Substitutions in a nanobody directed at a nuclear transport factor 2 family protein

A tryptophan on a β-strand is the most distinctive residue of the site, which also takes in helical residues and loops bearing aspartates. The target is a nuclear transport factor 2 family protein from Microbacteriaceae, possibly a single domain of it, and the binder is a 125-residue nanobody. All structures and outcomes here are computational estimates, and none has been measured.

Target sequence: MPARAAAPDGYRGALDAYIAGTNTHDFDHVRPLLHPDVVFRFSDTDCTTLLAAQHYFENTWSVVQDEHYEAVDVAWRVPTPTTAIASYTYRWAGVIDGERRSGSGRATNVFVTGTDGRWVLAHEHLSPAP

Starting nanobody: QVQLVESGGGSVQAGGSLRLSCAASGKTLNIKSLGWFRQAPGKEREGVAALLRRLDLTYYADSVKGRFTVSLDNAKNTVYLQMNSLKPEDTALYYCAATNPLVAKPLKPEEYDYWGQGTQVTVSA

Computed backbone of the complex, before any changes:
């Protein structure tokens, strides 16, 4: 992970909060970090509403016990005052049907902010590792 | 609204191989769990192999590990079961199954909503 301080950039903190929120396994901790019109493009399906995203996350947490999710090797591209793009390797680990399992892939996140200065996730695309 | 059609069954001598296919049609985009099950006469249906699509994870019954391989061809919406080193104990009606969510117990038939009609595999001594 980059060792860069998060406070001056805002959007780095938003990614950290999003990852931490997903690791609570409680969508109430994730929902406030998402743009109302967020889109998730997962490798097997798209979620284009908050309700669809909630069901997707909750199904995953109900199947992958003690799931841990992390973003590594995060690279940021040219933020505008209101847009920041993270590209990273995602990794997950957990227990499915009593067996320890893990996986990895690539993620792109687009964070945006409005006039309140609060950065939220507007788009996520996941794809397999090369 | 998913239809599953199995093929590739037949008779083979012990030690032989067969490849089963399961063509999926209909609203297949949200299928996240797929599996192969089998039922011998007088026995309960049992899980053979399963694939959790998004996670790219496979599961196998202990009795088939190292001999059977499940795979998915996304372009053709087709699940395969390659069965090598077949034994008379593998004789059964083989079913393909699928369901929309990820399943917590991939080899349990009660987890799956959609089922094919089955294809017979007979392994002679």
């Amino acid at each position: 992970m980059p060792a860069r301080a998060a406070a001056p950039d805002g959007y780095r903190g938003a990614l950290d909060a999003y990852i931490a929120g997903t690791n609570t396994h409680d969508f109430d901790h994730v929902r406030p970090l998402l743009h109302p019109d967020v889109v998730f493009r997962f490798s097997d399906t798209d979620c284009t509403t908050l309700l669809a995203a909630q069901h997707y996350f909750e199904n995953t947490w109900s199947v992958v016990q003690d799931e841990h999710y992390e973003a590594v090797d995060v690279a940021w591209r040219v933020p505008t005052p209101t847009t920041a793009i993270a590209s990273y390797t995602y990794r997950w680990a957990g227990v499915i049907d009593g067996e320890r399992r893990s996986g990895s892939g690539r993620a792109t996140n687009v964070f945006v902010t409005g006039t309140d200065g609060r950065w939220v996730l507007a788009h996520e695309h996941l794809s397999p590792a090369p | 609204q998913v239809q599953l059609v199995e093929s590739g069954g037949g008779s083979v001598q012990a030690g032989g191989s067969l490849r089963l296919s399961c063509a999926a049609s209909g609203k297949t985009l949200n299928i996240k769990s797929l599996g192969w099950f089998r039922q011998a006469p007088g026995k309960e249906r049992e899980g053979v192999a399963a694939l959790l699509r998004r996670l790219d994870l496979t599961y196998y019954a202990d009795s088939v590990k190292g001999r059977f391989t499940v795979s998915l061809d996304n372009a053709k919406n087709t699940v395969y079961l390659q069965m090598n080193s077949l034994k008379p104990e593998d004789t059964a009606l083989y079913y393909c199954a699928a369901t929309n969510p990820l399943v917590a117990k991939p080899l349990k038939p009660e987890e799956y909503d959609y089922w094919g009609q089955g294809t017979q595999v007979t392994v002679s001594a």

Numbering is sequential along each chain and follows no antibody scheme. In the starting model, CDR1 lies against the target's Asp44 and Thr45, CDR2 stretches from Asp44 and Tyr56 to Trp92 and Arg101, and CDR3 meets Asn59, Val63 and Asp97. Each round makes one substitution in the parent sequence, meaning the best design so far, and is ranked against it on predicted binding.

Round 1. Pro106Asn, in CDR3, ranks lower than the parent sequence. The proline rests against the target's Asp97, whereas the asparagine variant yields no reliable model of the complex. Proline restricts the backbone, so the loop may lose some of its shape without it. Pro106 stays.

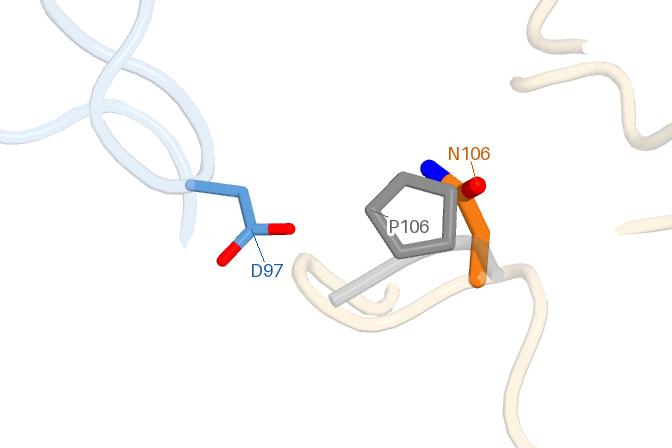
Pro106Asn beside the target's Asp97, with the old side chain gray, the new one orange and target residues blue. In every panel, a dashed line is a polar contact in that particular model; some don't hold up in repeat predictions, and the text doesn't count them.

Round 2. With Arg54Asp in CDR2, the design ranks far lower. The arginine lies against the target's Asp44, Tyr56 and Thr60 and hydrogen-bonds to the last two. The variant cannot be placed with confidence. Aspartate is probably too short to reach these partners, and it would bring a negative charge close to Asp44. The substitution is dropped.

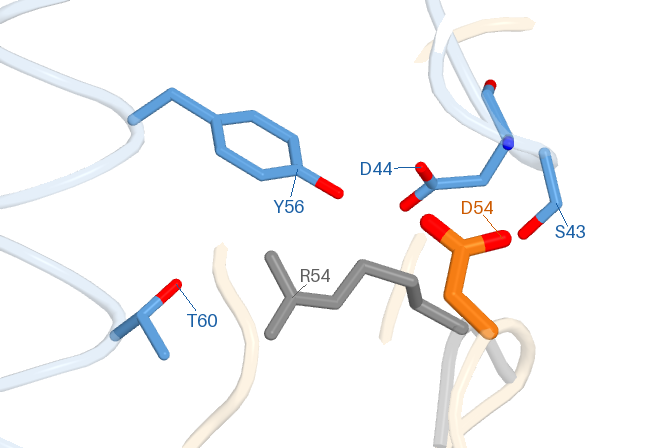
Arg54Asp, laid onto the earlier design's pose, with the target's Ser43, Asp44, Tyr56 and Thr60.

Round 3. Lys105Asp, in CDR3, also ranks far lower. The lysine sits against the target's Asp97, and no dependable binding arrangement emerges once it is replaced. Exchanging a complementary charge for a like one suggests repulsion, although the shorter side chain may also matter. The lysine is kept.

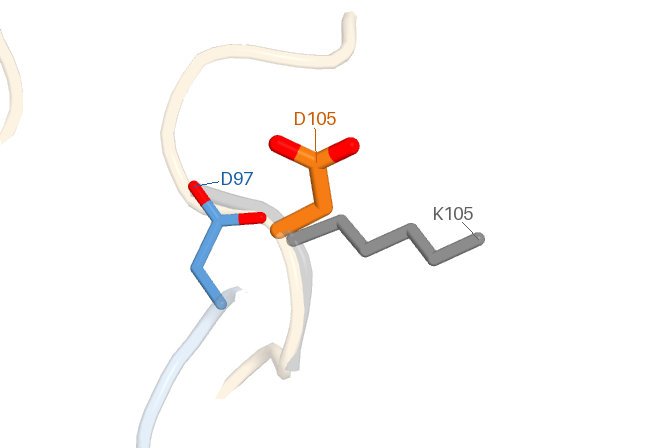
Lys105Asp and the target's Asp97.

Round 4. Val103Ile, in CDR3, ranks higher and gives a new parent sequence. Both side chains only graze the target's Val63, so the local contact does not explain the gain. Elsewhere, the binder's Arg54 gains a salt bridge with target Asp44 and a hydrogen bond to target Asn59, and the binder's Lys32 bonds to the Asp44 backbone. Packing is lost between binder Lys32 and target Tyr56, and between binder Leu52 and target Ile96. The extra methylene may subtly alter how the nanobody sits.

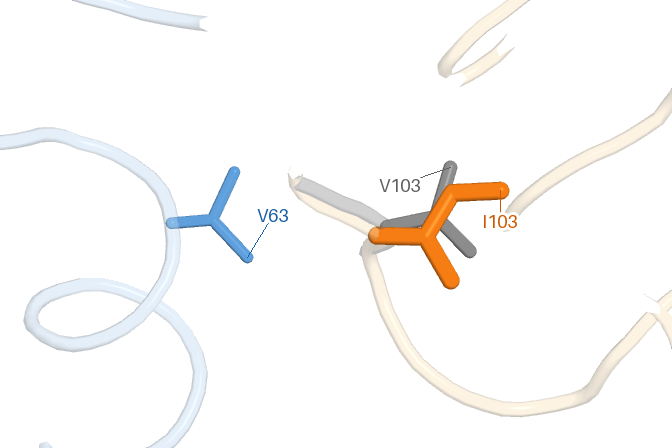
Val103Ile near the target's Val63.

Round 5. Asn30Gly in CDR1 produces a lower-ranking design. In the parent sequence the asparagine just brushes the target's Thr45, and the glycine is similarly marginal at Asp44. The binder's Lys32 returns to target Tyr56, while the polar contacts gained in round 4 disappear. Glycine may make the loop too flexible, and Asn30 is retained.

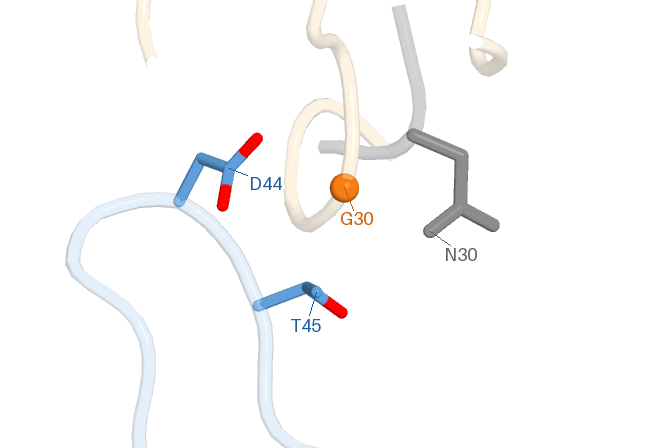
Asn30Gly with the target's Asp44 and Thr45.

Round 6. The Arg54Tyr variant ranks far lower. The CDR2 arginine now forms a salt bridge with the target's Asp44 and hydrogen bonds with Tyr56, Asn59 and Thr60, but with tyrosine the position of the nanobody is uncertain. A rigid, neutral ring presumably cannot stand in for a flexible, charged group that donates hydrogen bonds in several directions. The parent sequence is unchanged.

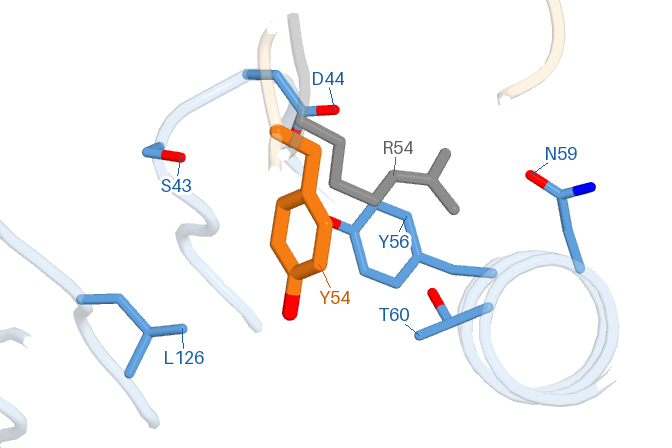
Arg54Tyr among the target's Ser43, Asp44, Tyr56, Asn59, Thr60 and Leu126.

Round 7. Leu57Tyr, also in CDR2, ranks far lower. Leucine nestles against the target's Trp92 and Arg101, and the variant has no trustworthy model. Aromatic rings often pair well with tryptophan and arginine, so the likelier problem is that tyrosine is too long or the wrong shape for this spot. Leu57 remains.

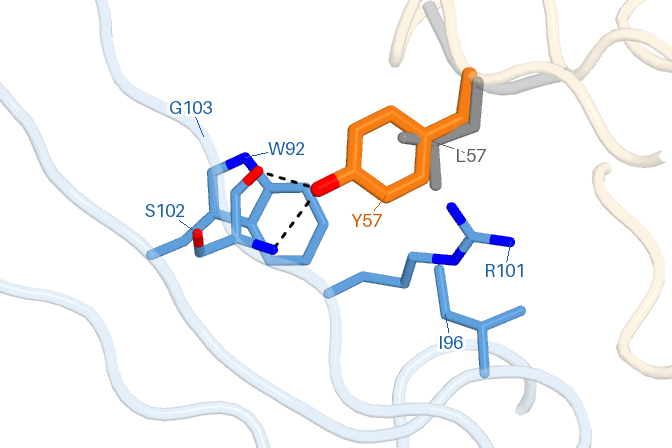
Leu57Tyr with the target's Trp92, Ile96, Arg101, Ser102 and Gly103.

Round 8. Tyr59Trp in CDR2 ranks about level with the parent sequence. Both rings lie against the target's Arg101, and the indole also reaches Ile96. The binder's Arg54 gains packing against target Thr60, but the polar contacts from round 4 are again lost. Gains and losses may cancel, though the result also cautions against blaming round 5 on those contacts alone. The tyrosine is carried forward.

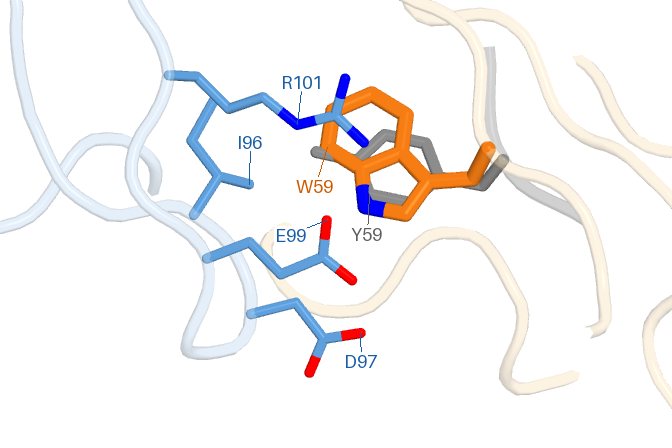
Tyr59Trp with the target's Ile96, Asp97, Glu99 and Arg101.

Round 9. For Arg54Asn, the ranking is far lower. Asparagine still touches the target's Asp44 and hydrogen-bonds to Tyr56, but it lacks the salt bridge and the bonds to Asn59 and Thr60. The binder's Lys32 also leaves target Asp44, and its Ala104 leaves target Val63. Together with the aspartate and tyrosine variants, this suggests that polarity is insufficient here without arginine's reach and positive charge. Arg54 stays.

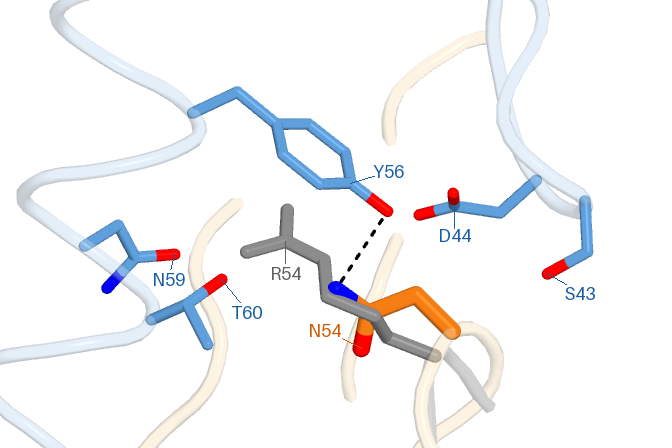
Arg54Asn among the target's Ser43, Asp44, Tyr56, Asn59 and Thr60.

Round 10. Pro101Glu, in CDR3, ranks higher and is adopted. The proline scarcely reaches the target's Asn59, whereas the glutamate hydrogen-bonds to His55 on the helix. Further hydrogen bonds appear from the backbone of binder Arg54 to target Ser43, and from binder Tyr59 to target Arg101. A long side chain ending in a hydrogen-bond acceptor plausibly recruits a polar partner that proline cannot use.

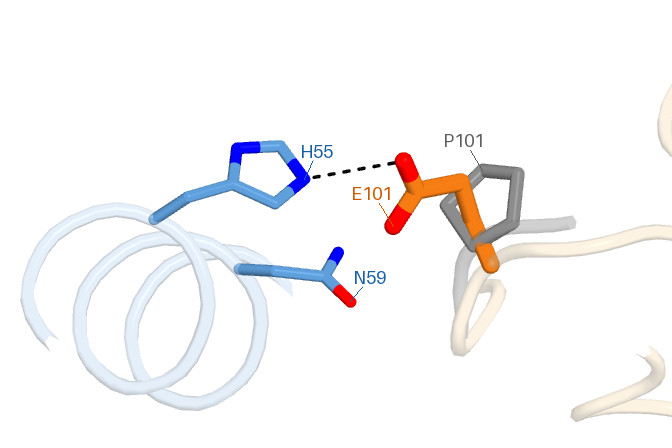
Pro101Glu facing the target's His55 and Asn59.

Round 11. The design carrying Leu29Val in CDR1 ranks higher. Leucine makes only glancing contact with the target's Asp44, and valine has no persistent contact with the target. The one addition is packing of binder Glu101 against target His55. The contacts offer little explanation, and the effect may be indirect, through the shape of CDR1. Val29 joins the parent sequence.

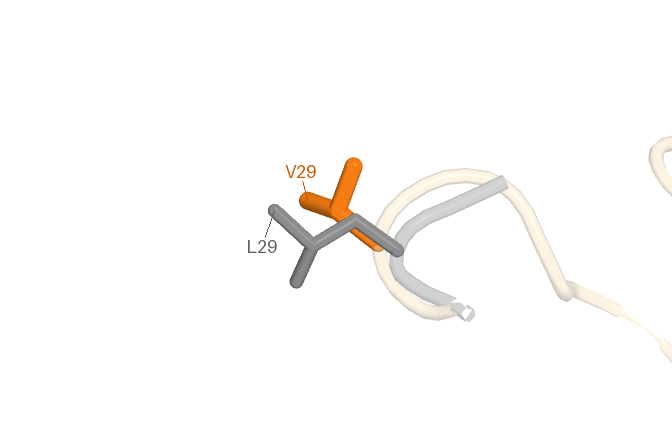
Leu29Val, with no target residue close enough to be drawn.

Round 12. Leu102Pro, in CDR3, ranks far lower. The leucine side chain covers the target's Thr60 and Val63 while its backbone hydrogen-bonds to Asn59. No convincing complex is predicted with proline, which offers less nonpolar reach, has no backbone NH and may bend the loop. It is not adopted.

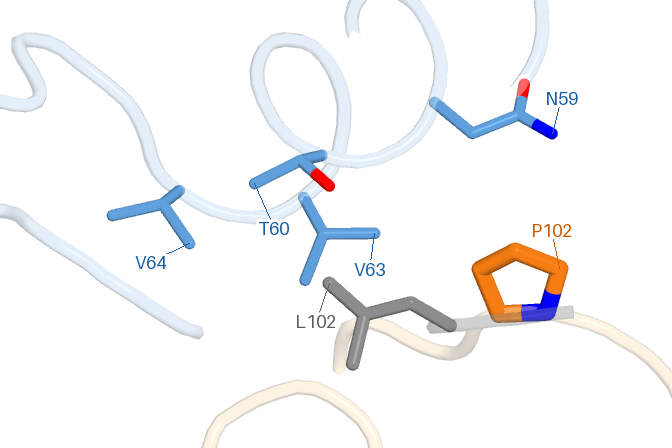
Leu102Pro with the target's Asn59, Thr60, Val63 and Val64.

Round 13. Leu102Asp likewise ranks far lower. The prediction again fails to settle on an arrangement, in contrast to leucine's contacts with the target's Asn59, Thr60 and Val63. Aspartate keeps an ordinary backbone, so the likely cost is a charged group against a largely nonpolar patch. The leucine is kept.

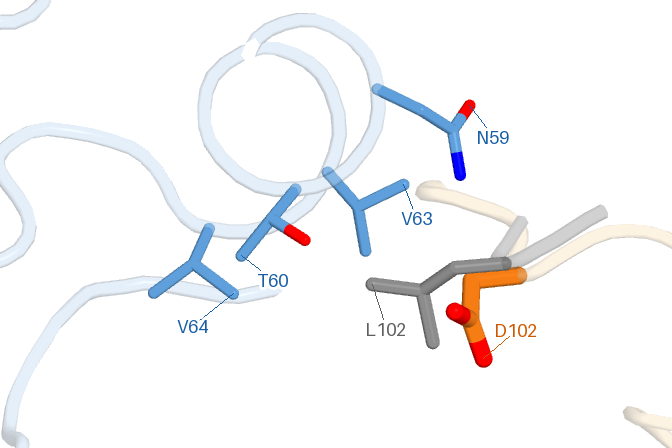
Leu102Asp with the target's Asn59, Thr60, Val63 and Val64.

Round 14. Lys32Ser, in CDR1, ranks higher and enters the parent sequence. Here the lysine only leans on the target's Asp44 and Thr45, whereas serine hydrogen-bonds to Asp44. The binder's Arg53 now also lies against Asp44 and bonds to its backbone, and the binder's Glu101 adds a hydrogen bond to target Asn59. The small hydroxyl side chain may suit this acidic loop by supplying a donor while leaving room for Arg53.

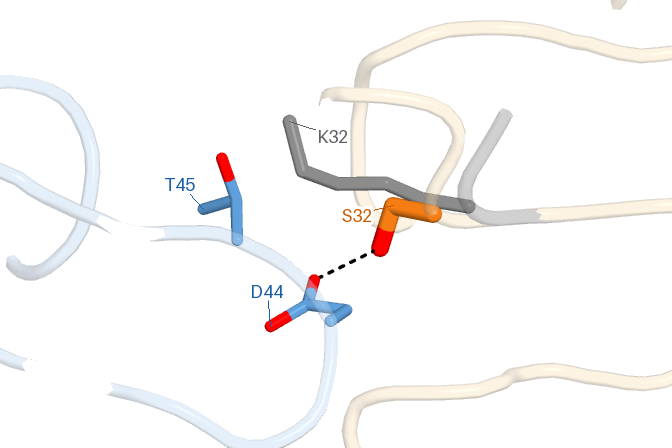
Lys32Ser beside the target's Asp44 and Thr45.

Round 15. With Leu102Tyr, the design ranks far lower. Tyrosine preserves the backbone bond to the target's Asn59 and the contact with Val63, but loses Thr60. The backbone of binder Thr58 gains a bond to target Arg101. However, binder Arg54 loses its bond to the backbone of target Tyr56, binder Leu57 comes off target Arg101, and binder Glu101 no longer packs against target His55. The failures of proline, aspartate and tyrosine together point to a need for leucine's size and aliphatic character. Leu102 is retained.

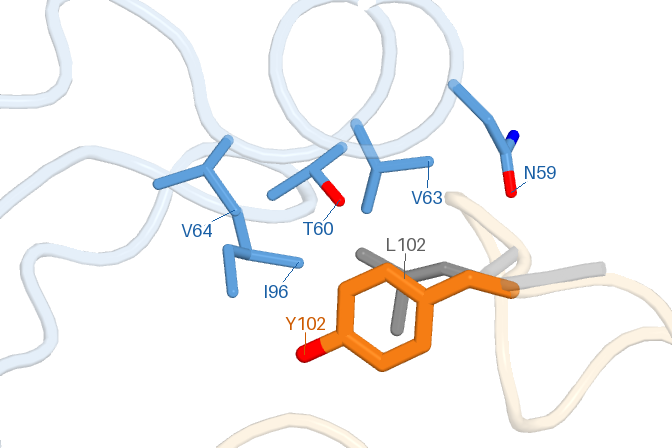
Leu102Tyr with the target's Asn59, Thr60, Val63, Val64 and Ile96.

The best design overall is that of round 14, which combines Leu29Val, Lys32Ser, Pro101Glu and Val103Ile. It ranks far higher than the starting nanobody, and its interface is predicted with confidence.

Final nanobody: QVQLVESGGGSVQAGGSLRLSCAASGKTVNISSLGWFRQAPGKEREGVAALLRRLDLTYYADSVKGRFTVSLDNAKNTVYLQMNSLKPEDTALYYCAATNELIAKPLKPEEYDYWGQGTQVTVSA

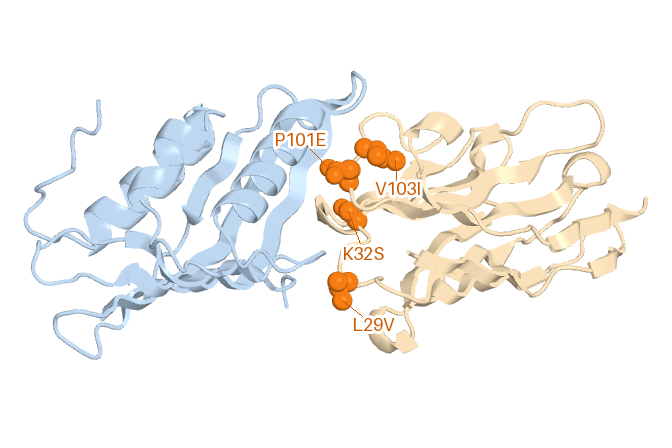
The final complex, with the target pale blue, the binder pale orange and the side chains that differ from the start shown as orange spheres.

The predictions favor a polar network around the target's Asp44 and the nearby helix. Binder Arg54 is central, pairing with Asp44 and hydrogen-bonding to Ser43, Tyr56, Asn59 and Thr60. The binder's Ser32, Arg53 and Asn30 support it at target Asp44 and Thr45, and its Glu101 engages target His55 and Asn59. On another loop, target Asp97 is best matched by the positive charge of binder Lys105.

The nonpolar patches appear to call for medium-sized aliphatic side chains: binder Leu102 against target Thr60 and Val63, and binder Leu57, with the untested Leu55, against target Trp92. Either tyrosine or tryptophan at binder position 59 suits target Arg101. Val29 and Ile103 are favored in the binder despite little direct contact. The binder substitutions to avoid are shorter or uncharged replacements for Arg54, aspartate at 102 or 105, tyrosine at 57 or 102, proline at 102 and, less severely, glycine at 30 or asparagine at 106.